# Fitting a nanobody to a Branchiostoma hepatic lectin-like protein

The nanobody covers a patch of the Branchiostoma hepatic lectin-like protein where strands and loops from both ends of the chain lie beside a helix. This surface mixes aromatic and other nonpolar side chains with polar and charged ones.

Target sequence: MTIIFAECTPFQGKCYSVSETPGSYDQAKQECNDRGGILAVIKDQMTQDFLLQLLSVDNKDAWIGLADEQDTGQWQWSDGTTLDSNAYTSWANDEPNGNGNCIHLWPPVGFHWDDMGCSSTTYHICQFTF

Starting nanobody: QVQLQESGGGLVQAGGSLRLSCAASRSLSIRSSMNWYRQPPGMQRELVATILANDKALYADSVKGRFTISRDRARNTVYLQMNSLKPEDTGVYYCNALELIPALLTIVEYWGQGTQVTVSS

Every structure and outcome here reflects a predictive model's reading of the interface, with nothing measured at the bench. Residues are numbered sequentially along each chain, not by an antibody scheme. Each trial alters the nanobody, starting from the best design so far, and its substitutions carry forward only if the variant ranks higher.

## 1. What happens on changing leucine 52 to tyrosine and leucine 98 to serine?

Together they are predicted to be severely damaging. Leu52 in CDR2 originally rests against target Phe50, and Leu98 in CDR3 against target Pro10, Phe11 and Phe130. The variant cannot be placed reliably. Either substitution could disturb nonpolar packing, and their effects cannot be separated here.

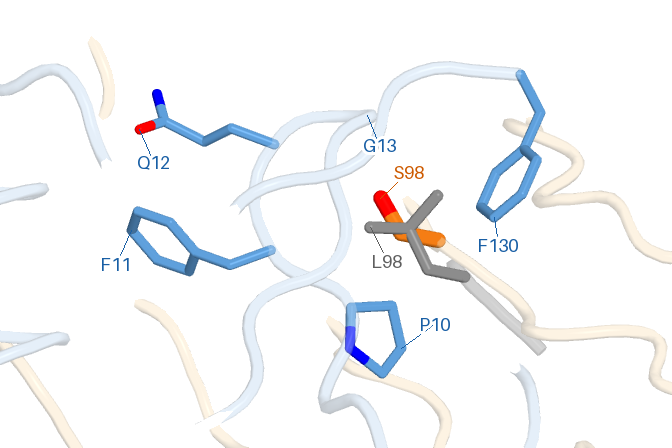
Leucine 98 to serine, with the old side chain gray, the new one orange, and target residues including Pro10, Phe11 and Phe130 blue. Throughout, dashed lines are the polar contacts of just the one model drawn; the description keeps to bonds found in a majority of the models.

## 2. How does serine 33 to arginine fare?

The variant ranks far lower. Ser33 in CDR1 only grazes target Pro10, yet with arginine the model finds no convincing complex. There may be too little room for a long, charged side chain.

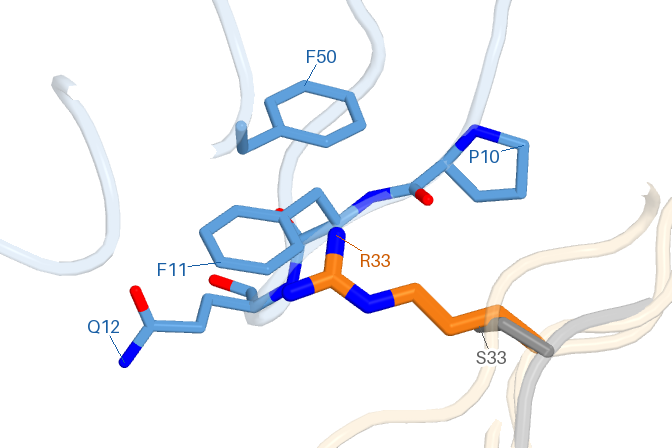
Serine 33 to arginine, overlaid on the earlier pose near target Pro10, Phe11 and Phe50.

## 3. What about lysine 56 to serine with leucine 98 to valine?

The pair is predicted to be tolerated, but brings no gain and is dropped. In CDR2, Ser56 hydrogen-bonds to target Gln53, where lysine packed. The shorter Val98 keeps target Pro10 but loses Phe11 and Phe130. Binder Arg31 also loses its hydrogen bond to the target's Ala6 backbone, and binder Ile107 its contact with target Phe5. These losses cost surprisingly little.

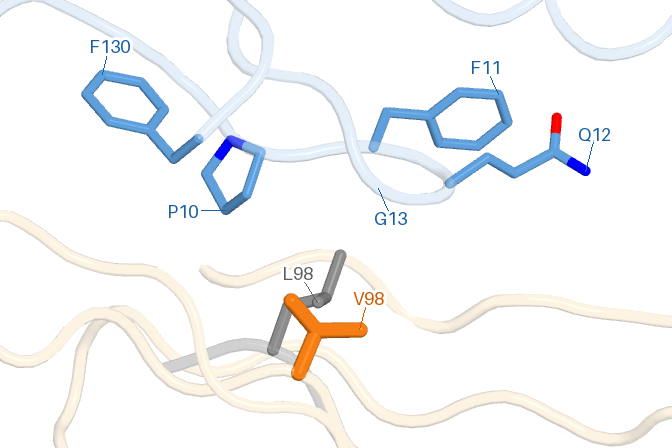
Leucine 98 to valine beside target Pro10, Phe11 and Phe130.

## 4. What does leucine 58 to proline do?

Predicted affinity decreases sharply. Leu58 in CDR2 lies against Asp49 and Phe50 on the target's helix, whereas the proline variant has no dependable placement. Proline has less reach and restricts the backbone, and either could spoil this fit.

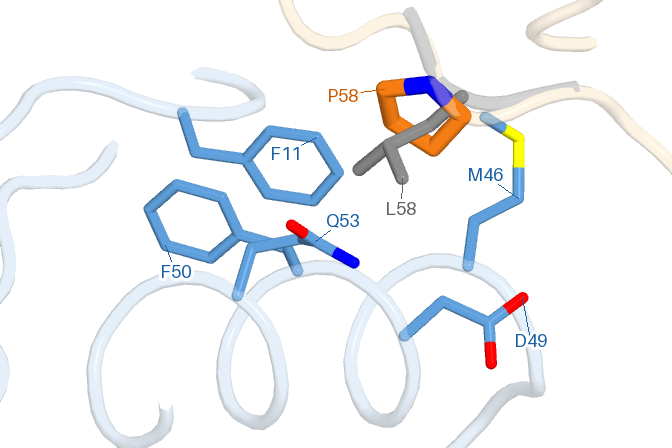
Leucine 58 to proline, superimposed on the earlier pose near target Asp49 and Phe50.

## 5. What follows from leucine 52 to glutamine?

By the model, this variant is much less likely to bind. Leucine's contact with target Phe50 gives way to an uncertain complex. A polar amide is probably a poor replacement for hydrocarbon against that ring.

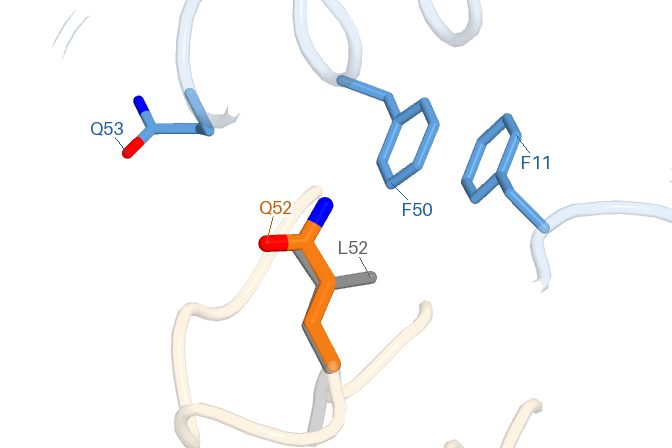
Leucine 52 to glutamine, overlaid on the earlier pose beside target Phe11, Phe50 and Gln53.

## 6. How does leucine 52 to valine compare?

It ranks far below the best design so far. Leucine reaches target Phe50, while valine leaves the model unsure where the binder sits. Valine is also nonpolar but is shorter and branches nearer the backbone, so shape appears to matter as well as hydrophobicity.

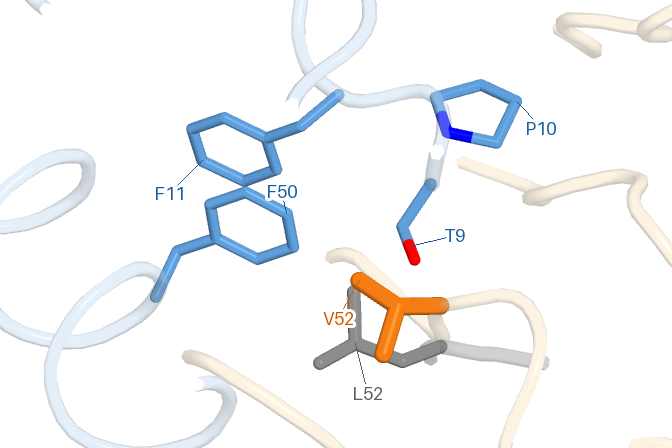
Leucine 52 to valine near target Pro10, Phe11 and Phe50.

## 7. What comes of leucine 52 to alanine plus leucine 105 to phenylalanine?

The combination is predicted to be very damaging. Beforehand, Leu52 meets target Phe50 and Leu105 in CDR3 brushes target Phe5; afterward, no trustworthy arrangement emerges. The earlier trials make alanine the likelier cause, but phenylalanine's own effect is unknown.

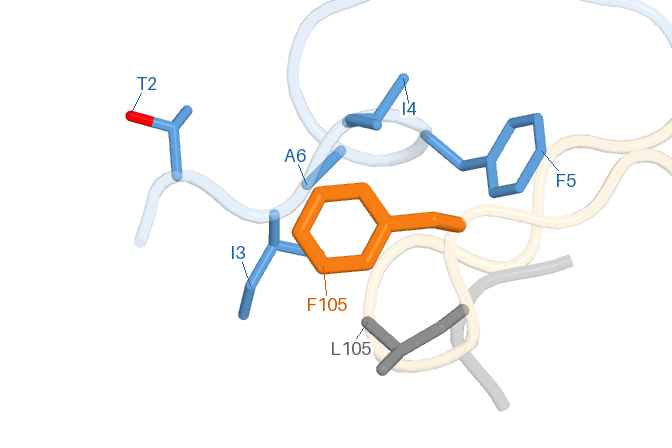
Leucine 105 to phenylalanine, placed on the earlier pose near target Ile3, Ile4 and Phe5.

## 8. What is the effect of threonine 50 to tyrosine?

A large decrease in predicted affinity follows. Thr50 in CDR2 sits against target Phe11, and with tyrosine the model cannot settle on a complex. The bulky ring may crowd a space that threonine already fills.

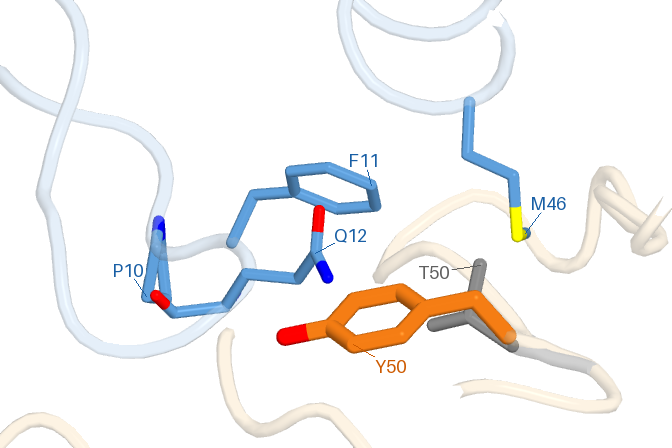
Threonine 50 to tyrosine, overlaid on the earlier pose by target Phe11, Gln12 and Met46.

## 9. How does leucine 105 to tyrosine fare?

The ranking is essentially unchanged, so the starting design stays. Leucine skims target Phe5, and tyrosine makes only glancing contact with target Met1, Ile3 and Phe5. Touching more residues so lightly seems to add little.

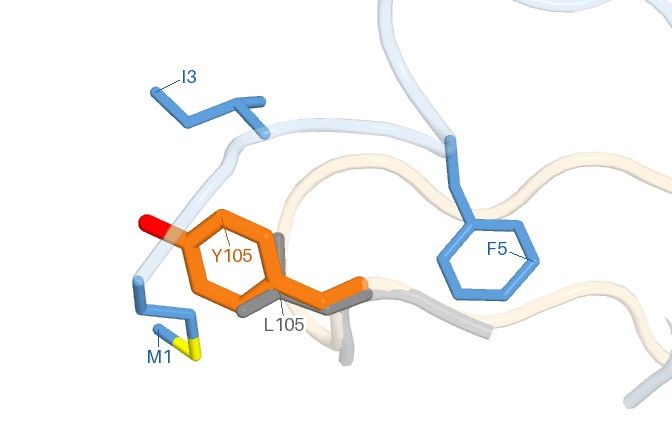
Leucine 105 to tyrosine beside target Met1, Ile3 and Phe5.

## 10. What about leucine 105 to tryptophan?

This substitution is predicted to be advantageous and carries forward. Where leucine only brushed target Phe5, tryptophan nestles against target Phe5, Cys8, Phe128 and Phe130. Its broad indole ring plausibly covers nonpolar surface that leucine and tyrosine leave open. Meanwhile, binder Leu98 gains contact with target Gln12 and Gly13, and binder Ile107 loses target Phe5.

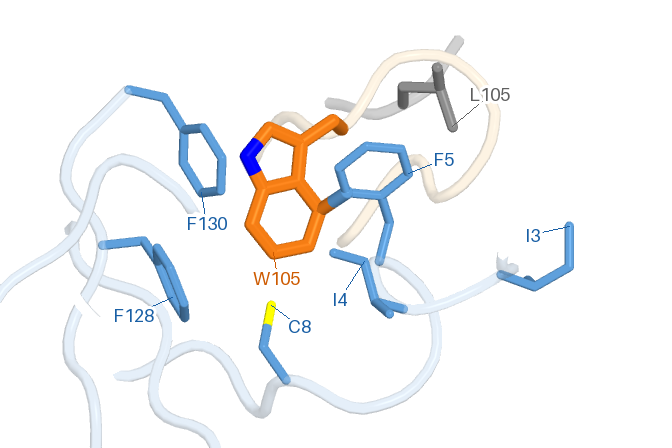
Leucine 105 to tryptophan with target Phe5, Cys8, Phe128 and Phe130.

## 11. What does leucine 58 to phenylalanine do?

The model rates binding as far less likely. Leucine's packing against target Asp49 and Phe50 is replaced by an unreliable pose. Since both proline and this larger ring fare badly, the site probably favors leucine's size and flexibility.

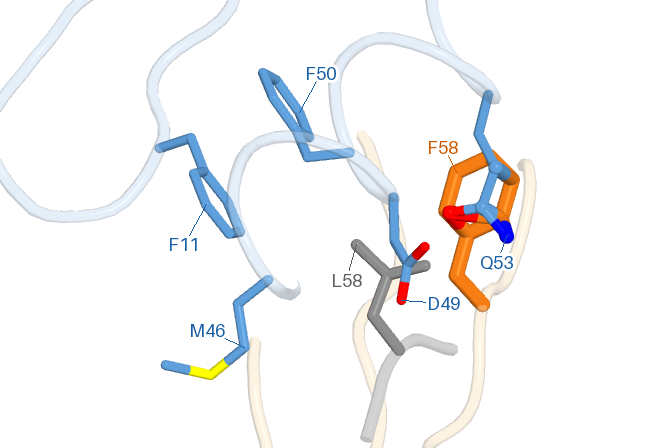
Leucine 58 to phenylalanine near target Met46, Asp49 and Phe50.

## 12. What happens with arginine 31 to asparagine and isoleucine 107 to leucine?

Predicted affinity increases, and both are kept alongside Trp105. In CDR1, Arg31's hydrogen bond to the target's Ala6 backbone gives way to a faint contact between Asn31 and target Pro10. In CDR3, Leu107 retains isoleucine's contacts with target Pro10, Lys14 and Phe130, but not Cys15. Binder Asp61 also stops packing against target Gln45. The contacts do not explain the gain, and neither substitution can be credited alone.

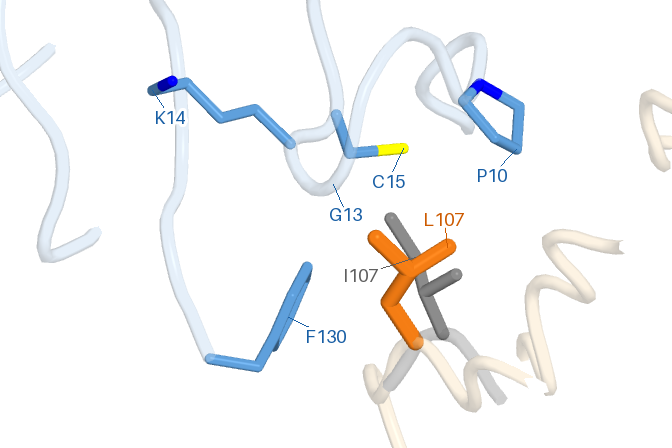
Isoleucine 107 to leucine beside target Pro10, Lys14, Cys15 and Phe130.

## 13. How does serine 33 to arginine fare in this background?

It is again predicted to be severely damaging. Serine still just reaches target Pro10, and arginine again yields no credible complex. The repeat suggests that even a lightly contacting position can have little tolerance for bulk or charge.

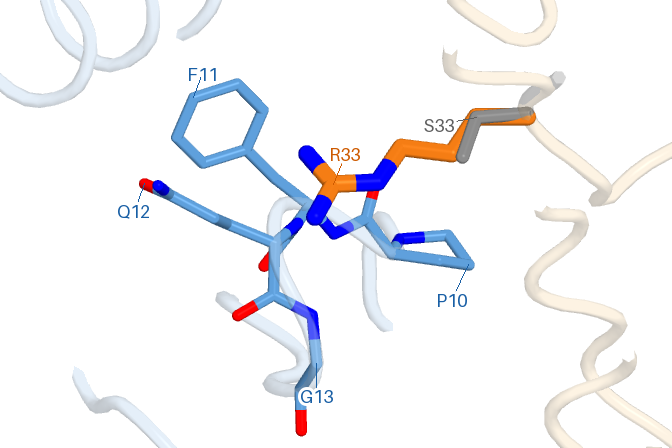
Serine 33 to arginine, superimposed on the earlier pose near target Pro10, Phe11, Gln12 and Gly13.

## 14. What follows from lysine 56 to valine?

Predicted affinity holds about level, so lysine stays. Valine lies against target Gln53 as lysine does, and binder Trp105 regains packing with target Phe5. The positive charge at position 56 appears dispensable.

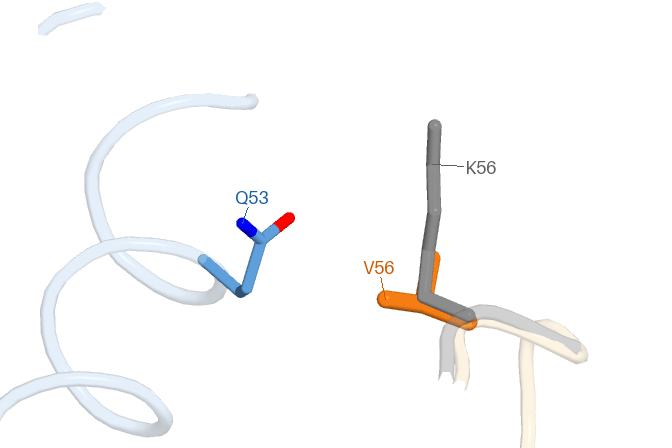
Lysine 56 to valine next to target Gln53.

## 15. What is the effect of leucine 100 to phenylalanine?

The variant ranks higher and becomes the best design so far. Leu100 in CDR3 by now rests on target Cys8, and phenylalanine extends that contact to target Cys15. A flat aromatic face suits polarizable sulfur atoms, which may explain the gain. Binder Asn31 also settles against target Pro10, while binder Lys56 eases away from target Gln53.

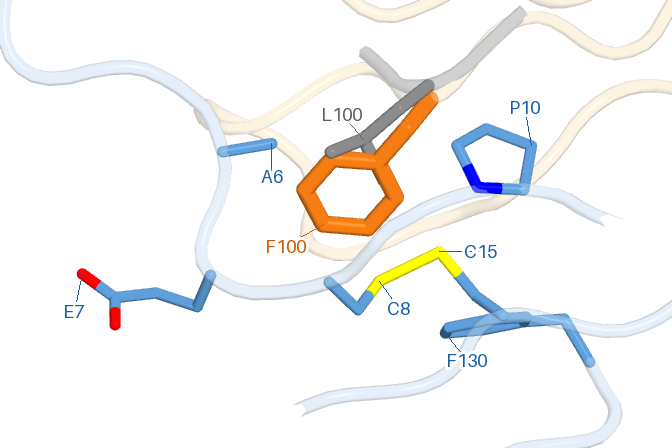
Leucine 100 to phenylalanine with target Cys8, Pro10, Cys15 and Phe130.

## 16. What comes of leucine 52 to glycine plus leucine 107 to phenylalanine?

Predicted affinity decreases steeply. Before the change, Leu52 covers target Phe50, and Leu107 meets target Pro10, Lys14, Cys15 and Phe130. The variant's position is too uncertain to assign contacts. Removing the side chain at sensitive position 52 could suffice, leaving the effect of Phe107 unresolved.

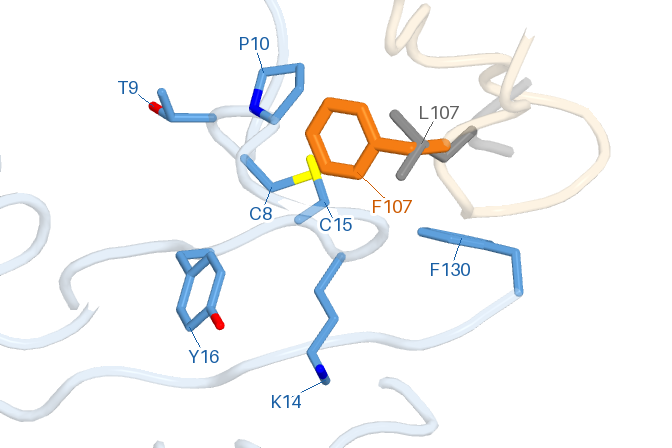
Leucine 107 to phenylalanine, overlaid on the earlier pose near target Pro10, Lys14, Cys15 and Phe130.

## 17. What does lysine 56 to valine do at this stage?

It is predicted to be tolerated, with no clear benefit, and is not kept. Lysine now only grazes target Gln53, and valine restores closer packing. That contact seems to contribute little.

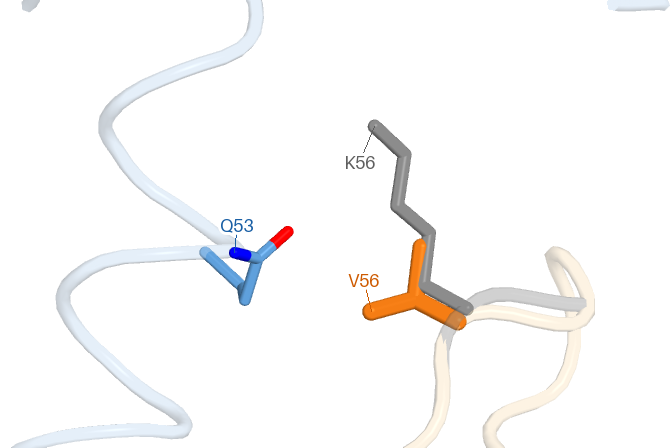
Lysine 56 to valine beside target Gln53.

## The resulting design

The best design overall comes from trial 15. It carries arginine 31 to asparagine, leucine 100 to phenylalanine, leucine 105 to tryptophan and isoleucine 107 to leucine. It ranks far higher than the start, and its interface is predicted with confidence.

Final sequence: QVQLQESGGGLVQAGGSLRLSCAASRSLSINSSMNWYRQPPGMQRELVATILANDKALYADSVKGRFTISRDRARNTVYLQMNSLKPEDTGVYYCNALEFIPALWTLVEYWGQGTQVTVSS

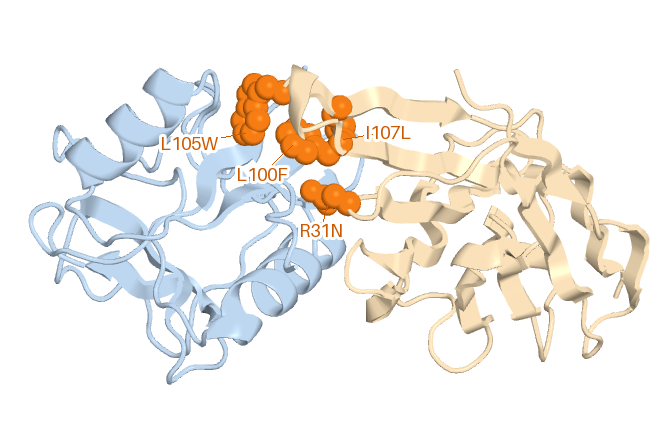
The final complex, with the target pale blue, the binder pale orange and side chains that differ from the start as orange spheres.

## What this target wants from a binder

In CDR3, the predictions favor broad nonpolar coverage. Trp105 lies against target Glu7, Cys8, Phe128 and Phe130, and Phe100 against target Cys8 and Cys15; each raises predicted affinity as a single substitution. Ring shape seems to matter, since tyrosine at 105 brings no gain. The binder's aliphatic Leu98 and Leu107 flank target Pro10. Binder Asn31 also meets that proline and hydrogen-bonds to the target's Cys8 backbone, though it is tested only together with Leu107.

At the target's helix, the predictions favor keeping binder Leu52 and Leu58 against target Phe50. Nearby, the binder's compact Thr50 and framework Leu47 cover target Phe11, and framework Lys64 forms a salt bridge with target Asp49, although these framework positions are untested. Binder position 56 is comparatively permissive.

The model disfavors arginine at binder position 33, tyrosine at 50, a shorter or polar side chain at 52, and proline or phenylalanine at 58. Overall, it favors preserving the close fit around target Phe11 and Phe50 while adding aromatic surface at binder positions 100 and 105.